Q: The target is an HTH domain-containing protein from Halovenus: MSEHGRETTYGLEDVTAVFEAREDYAEPLTATEVADELGCSRRTALNKLHDLESETDLTSKTVGARSRVWWIPVHV
The starting binder is a nanobody: QVQLVETGGGLVQPGGSLRLSCTASGFLANARIMTWYRQAPGKQRELVAVINTALDSTNYTDSVRGRFTISRDNTKNMVYLQMNSLKPEDTAVYYCNVVLSKSWGQGTQVTVSS

Structure prediction before any mutation:
């Protein structure tokens, strides 16, 4: 299976780069915003965000009734 | 998994200087944002400095601006914190981190005292 751990890590690095390129790297982003930056579908971005959240301290929460945002936590 | 090793702390007199070093290895060691934090006894850990090589930028908390300089050597995966004009209030354990890391290193103690 994970002879291709590089591919999973590569995909996670791409999502991380979306946040790193923001002027405020801790800015919460929606899956749509991430998808726009990656040039992929919202479903693909959502899957990548869930993967990154499972592997790192990327954090998310539901905002309002139906939106979810993700952010890089600041440890202060 | 990221492994973080901080070195370079010590005891110095006010007005002195120290240079801290940080090595990151493992998963996310190539992240473009690396940070220095510090934690004084009984206080919350606070952000000290950020380097972002994606934006070619650095930023600092107000209390260290002009005295501390964060820098990075990408060829060695090393991050540095040059600390000049040290004051007793800079006394803390200093930690480096890479963005999204779940783990912390042991930190390096900086003590500024007469």
């Amino acid at each position: 299976m994970s002879e291709h751990g590089r591919e999973t890590t590569y995909g996670l690095e791409d999502v991380t780069a979306v946040f790193e390129a923001r002027e405020d790297y801790a800015e919460p982003l929606t899956a749509t915003e991430v998808a726009d930056e990656l040039g992929c579908s919202r479903r693909t971005a959502l899957n990548k965000l869930h993967d990154l959240e499972s592997e790192t301290d990327l954090t998310s929460k539901t905002v309002g009734a139906r939106s979810r945002v993700w952010w890089i936590p600041v440890h202060v | 998994q990221v492994q973080l090793v901080e070195t370079g702390g010590g005891l110095v007199q006010p007005g002195g200087s120290l240079r801290l070093s940080c090595t990151a290895s493992g998963f996310l060691a190539n992240a473009r944002i690396m940070t220095w934090y510090r934690q004084a006894p009984g206080k919350q850990r606070e952000l000290v400095a950020v380097i972002n090589t994606a934006l070619d930028s650095t930023n600092y908390t107000d209390s260290v601006r002009g005295r501390f300089t964060i820098s990075r050597d990408n060829t060695k995966n090393m991050v540095y914190l040059q600390m000049n004009s040290l004051k007793p209030e800079d006394t803390a354990v200093y930690y480096c981190n890479v963005v999204l890391s779940k783990s912390w290193g042991q930190g390096t103690q900086v003590t500024v005292s007469s």
Where do they meet?

A: With sequential numbering, binder R32 and I33 in CDR1 meet target E20, CDR2 lies alongside, and L100 in CDR3 sits among target T56, L58 and I72. The site is rich in acidic residues. None of these binders has been made or assayed; structures and outcomes alike are computed.

Q: Does A29S/K102R help or hurt the interaction?

A: It is predicted to help, and both mutations stay. Binder K102 only rests against target E55, T56 and D57, whereas arginine forms a salt bridge with D57 and hydrogen bonds to the backbone of E53, S54 and T56. Its branched, charged tip probably explains the gain, since position 29 makes no lasting contact, though neither mutation is isolated.

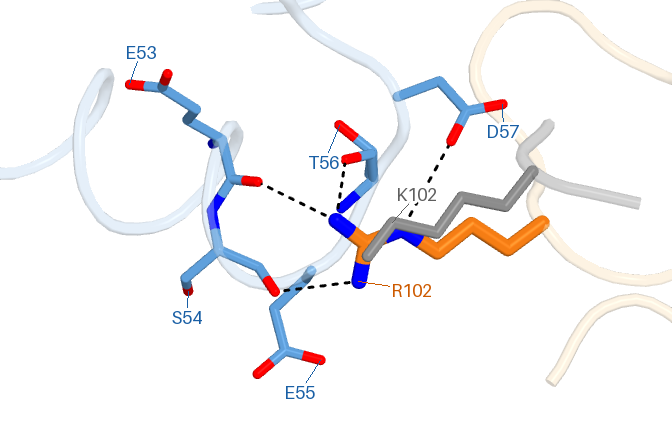
K102R beside target E53 to D57, with the old side chain gray, the new orange and target residues blue. Only one of the repeated predictions is pictured each time, with dashes for its possible hydrogen bonds; the discussion ignores those that don't recur across predictions.

Q: Is binding lower or higher after S29H/L100N/S101V?

A: Far lower in the prediction, with no reliable placement. Polar asparagine may suit the greasy patch around binder L100 poorly. Like any losing design, this one is dropped.

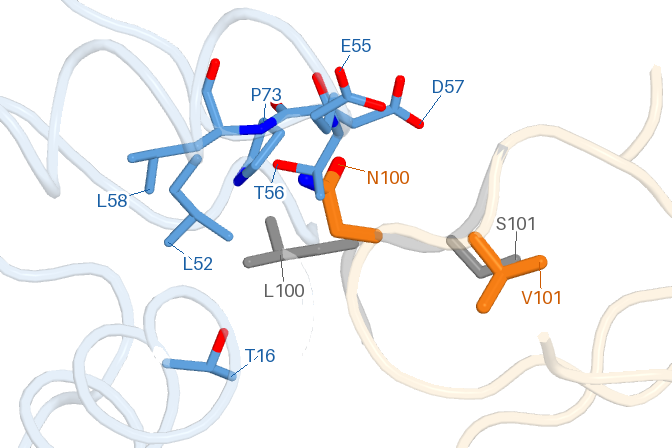
L100N/S101V laid onto the earlier pose, near target T56, D57 and L58.

Q: Does L28N/R102S bind more tightly or more loosely than the best design so far?

A: More loosely, as modelled. Serine loses the arginine's salt bridge and hydrogen bonds, presumably being too short and uncharged. Binder position 28 also loses its backbone bond to target E13.

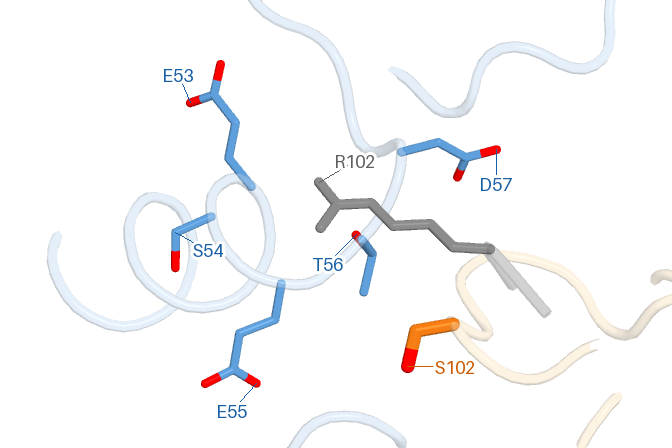
R102S beside target E53 to D57.

Q: Would A31S/R32H/L55H help or hurt?

A: It is expected to help, and all three carry forward. In CDR2, L55 leans on target E23, while histidine also hydrogen-bonds to the backbone of A21 and R22. Binder H32 preserves the contacts with target E20, and S31 only grazes the surface. The new bonds may contribute, but the credit cannot be divided.

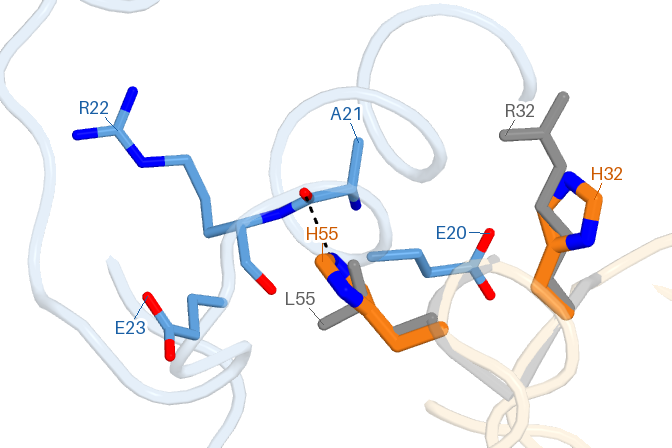
L55H/R32H beside target E20 to E23.

Q: Is binding lower or higher with I33Q/A54P/S101D?

A: Predicted binding is far lower, and the pose is uncertain. Glutamine may spoil binder I33's fit against target E20 and Y25, proline may strain CDR2, and aspartate may repel target D57.

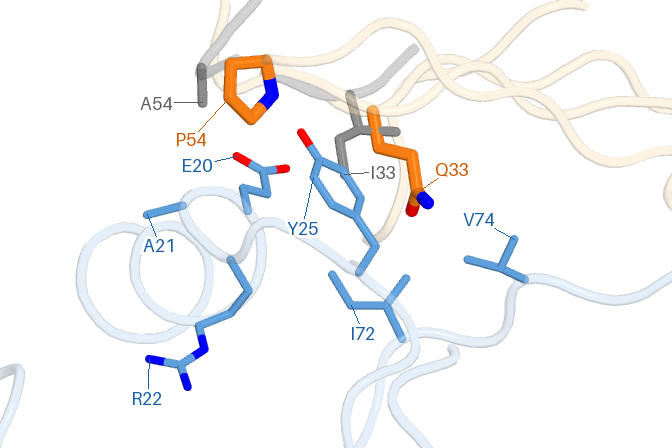
I33Q/A54P near target E20, A21 and Y25.

Q: Does G26R/S31N tighten or loosen binding?

A: It loosens it greatly in the model. Neither CDR1 position has much contact before or after, but binder F27 leaves target L12, and CDR3 loses hydrogen bonds to target D57 and E53. Replacing flexible glycine may reshape the loop and shift the binder.

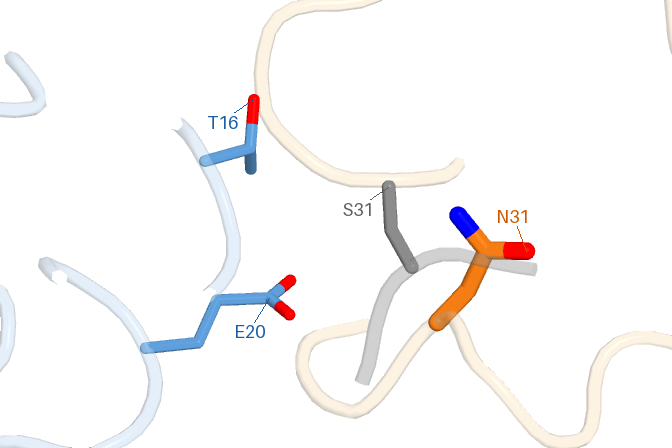
S31N near target T16 and E20.

Q: Would I33Y/H55N help or hurt?

A: It is predicted to hurt badly, leaving no dependable pose. Tyrosine may be too bulky where binder I33 meets target Y25, though the replacement of binder H55 could also matter.

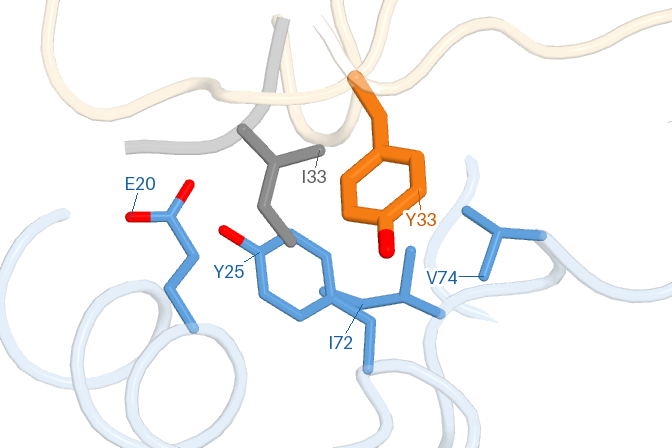
I33Y near target E20, Y25, I72 and V74.

Q: Is affinity lower or higher after L28N/L100K?

A: Computed affinity is far lower, and no clear arrangement emerges. Lysine would bring a charge to where leucine nestles against target L58 and I72, which is probably costly even beside acidic residues.

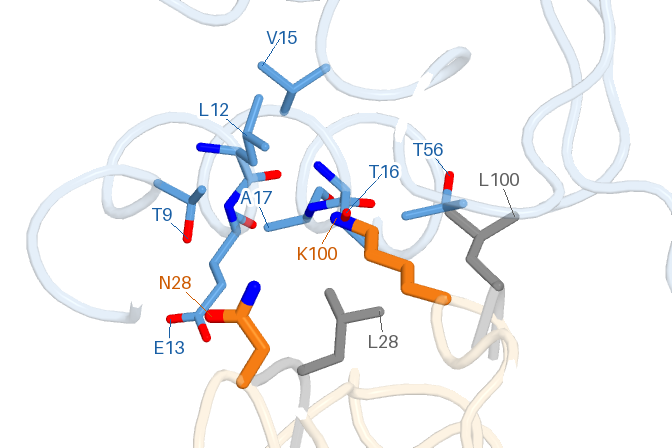
L100K/L28N laid onto the earlier pose, near target E13, T16 and T56.

Q: Does L28S/L100H bind more tightly or more loosely?

A: Far more loosely, by prediction, again without a trustworthy pose. Histidine's polar ring may be a poor substitute for leucine against target L58 and I72, although serine's share is unknown.

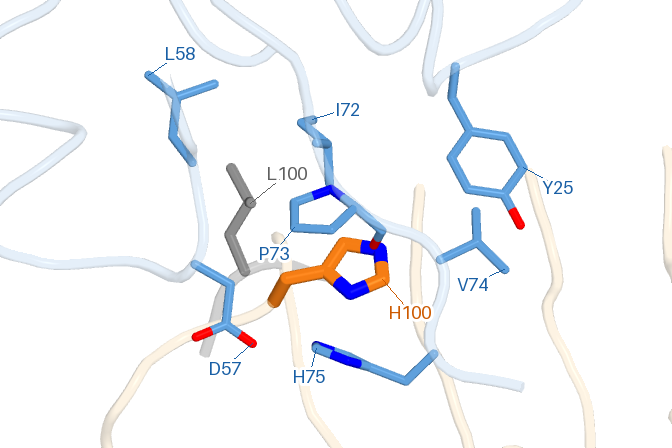
L100H near target D57, L58 and I72.

Q: Does restoring starting residues with S31A/H55L/R102K help or hurt?

A: It hurts in the model. Leucine loses the bonds to target A21 and R22. Lysine keeps a bond to target S54, but loses those to E53 and T56 and the D57 salt bridge, suggesting that charge alone cannot replace arginine.

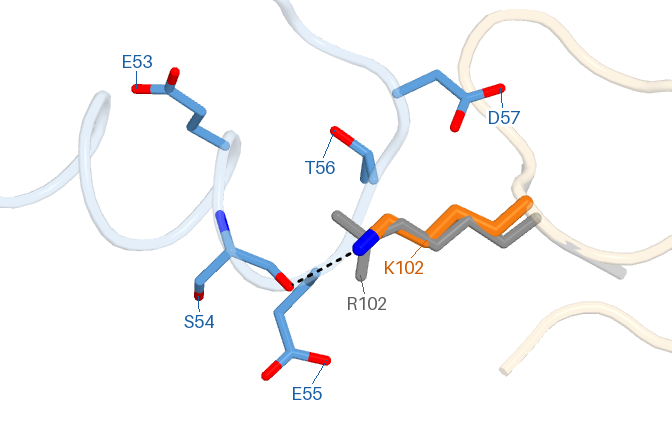
R102K beside target E53 to D57.

Q: Is binding lower or higher after G26I/I33L/R102K?

A: Much lower, as computed. Binder L33 keeps isoleucine's contacts, but K102 merely lies against target L12 and E55, without arginine's polar bonds. Binder F27 leaves target L12 and L100 loses its backbone bond to target D57, echoing the earlier design that replaces G26.

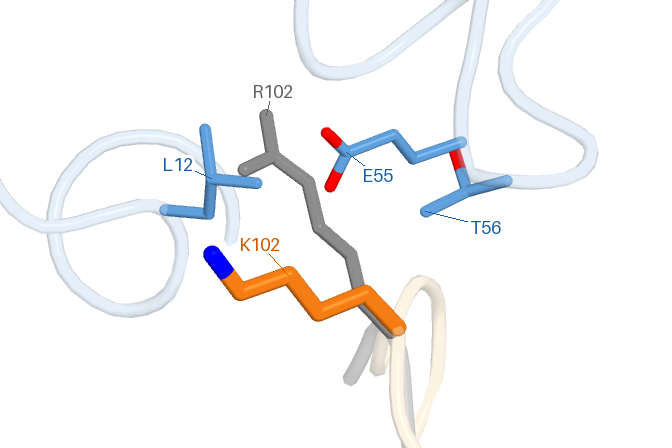
R102K near target L12, E55 and T56, with the old binder laid onto the new pose.

Q: Does S31G/T35V make binding tighter or looser?

A: Far looser, the prediction says. Both CDR1 positions only skim the target before and after, so their own contacts don't explain it. Binder H32 trades its backbone bond and packing at target E20 for another hydrogen bond, and F27 leaves target L12, perhaps because the loop shifts.

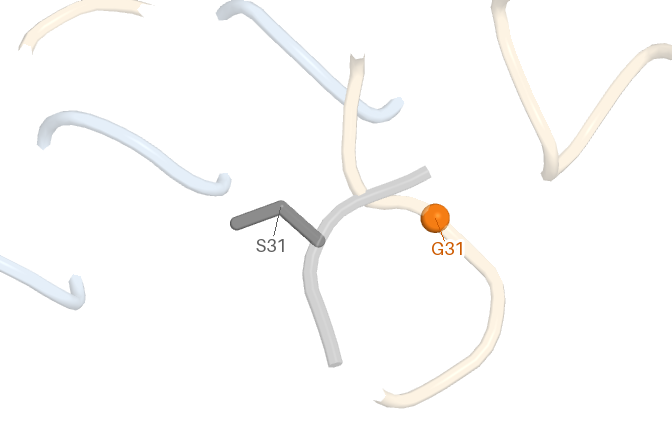
S31G, with the old binder laid onto the new pose and no target residue close enough to draw.

Q: Would G26S/H55Y help or hurt?

A: It is expected to hurt greatly. Tyrosine still covers target A21 to E23, and position 26 stays out of contact. However, binder I33 and N52 lose their hydrogen bonds to target E20, and F27 again leaves target L12. The larger ring or the missing glycine may displace the loops.

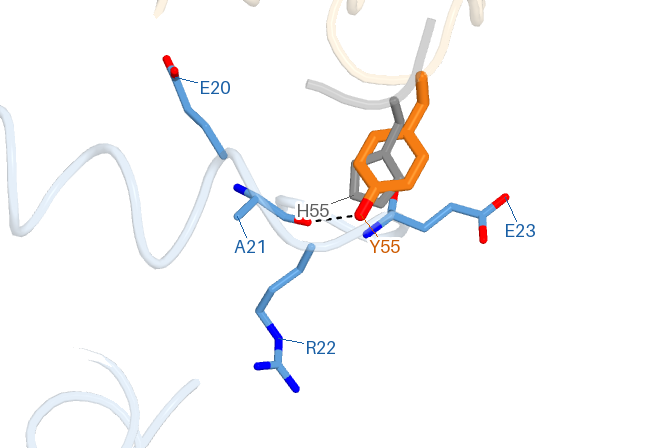
H55Y beside target E20 to E23.

Q: Is binding lower or higher with L28I/S31T/L100R?

A: Far lower in the model, with no convincing placement. Like lysine, arginine probably suits the nonpolar surroundings of binder L100 poorly, though the CDR1 mutations may contribute.

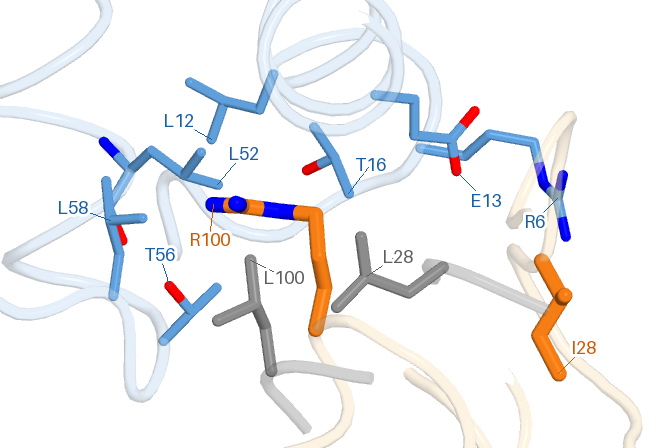
L100R/L28I laid onto the earlier pose, near target E13, T56 and L58.

Q: Does L28I/L100F/R102K bind more tightly or more loosely?

A: Much more loosely, as predicted. Phenylalanine reaches additional target residues, including F19 and L52, but loses the backbone bond to D57. The D57 salt bridge goes too, as do bonds from binder position 28 to target E13 and from I33 and N52 to target E20. Wider contact apparently cannot compensate.

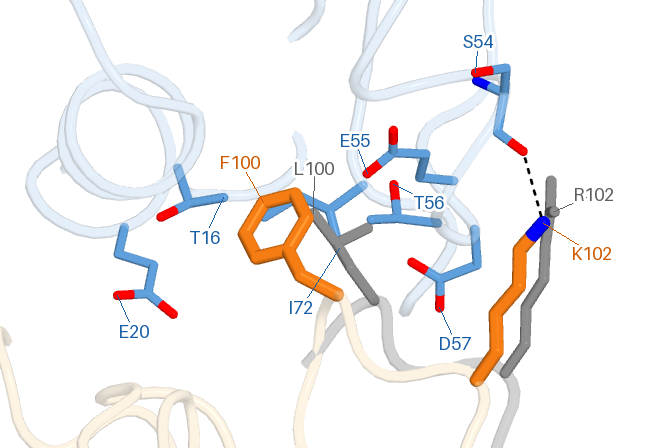
L100F/R102K near target T16, T56, D57 and I72.

Q: Would H55V/S57T help or hurt?

A: It is predicted to help, and both are kept. Valine gives up histidine's hydrogen bonds and simply touches target A21, while binder A54 settles against target E20. Binder position 57 has no stable contact either way. The contacts don't fully explain the gain; these beta-branched residues may shape CDR2 favorably.

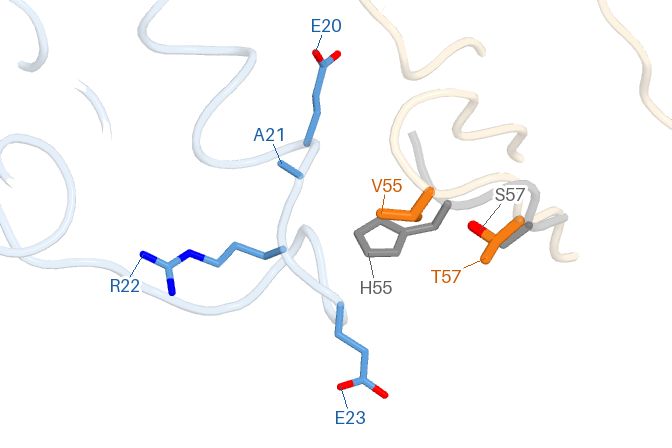
H55V/S57T with target E20 to E23.

Q: Is binding lower or higher after N59L/V99T?

A: Far lower, as computed. Binder position 59 still meets target V76, and 99 still meets target I72, while framework L47 loses target V74. Such small changes leave the drop largely unexplained, though threonine's hydroxyl may be unwelcome beside I72.

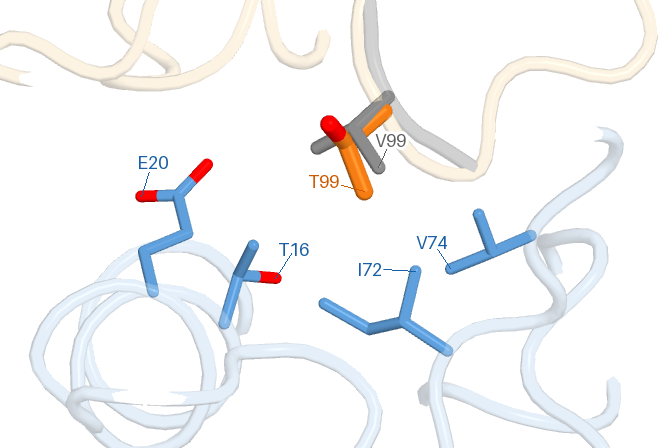
V99T near target T16, E20, I72 and V74.

Q: Which design is best overall?

A: The one carrying A29S/A31S/R32H/L55V/S57T/K102R, predicted to bind far better than the start, with a confidently modelled interface: QVQLVETGGGLVQPGGSLRLSCTASGFLSNSHIMTWYRQAPGKQRELVAVINTAVDTTNYTDSVRGRFTISRDNTKNMVYLQMNSLKPEDTAVYYCNVVLSRSWGQGTQVTVSS

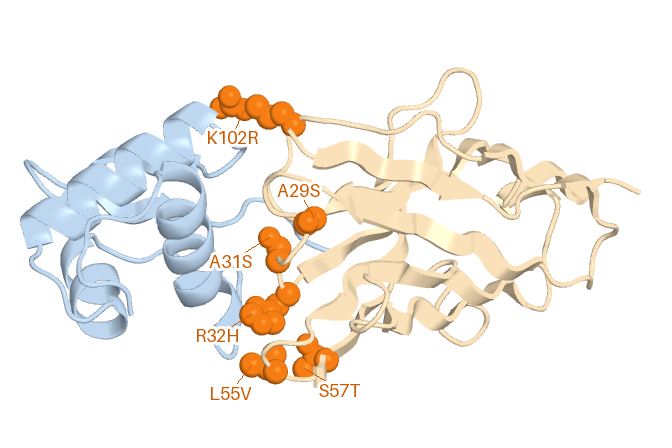
The final complex, with the target pale blue, the binder pale orange and the mutated side chains as orange spheres.

Q: What does this target want from a binder?

A: The predictions favor arginine at binder position 102, bonding to target D57 and the nearby backbone, and leucine at 100 with valine at 99 on the nonpolar patch around target I72. They favor I33 against target Y25, hydrogen bonds from binder 32, 33 and 52 to target E20, and a compact valine at 55, seen only together with T57. At the edges, binder F27 and L28 meet target L12 and E13, and framework L47 covers target V74 to V76.

They disfavor polar, charged or aromatic residues at binder 100, lysine or serine at 102, and replacing G26, L28 or I33. Because every design combines mutations, each single-position preference remains an inference.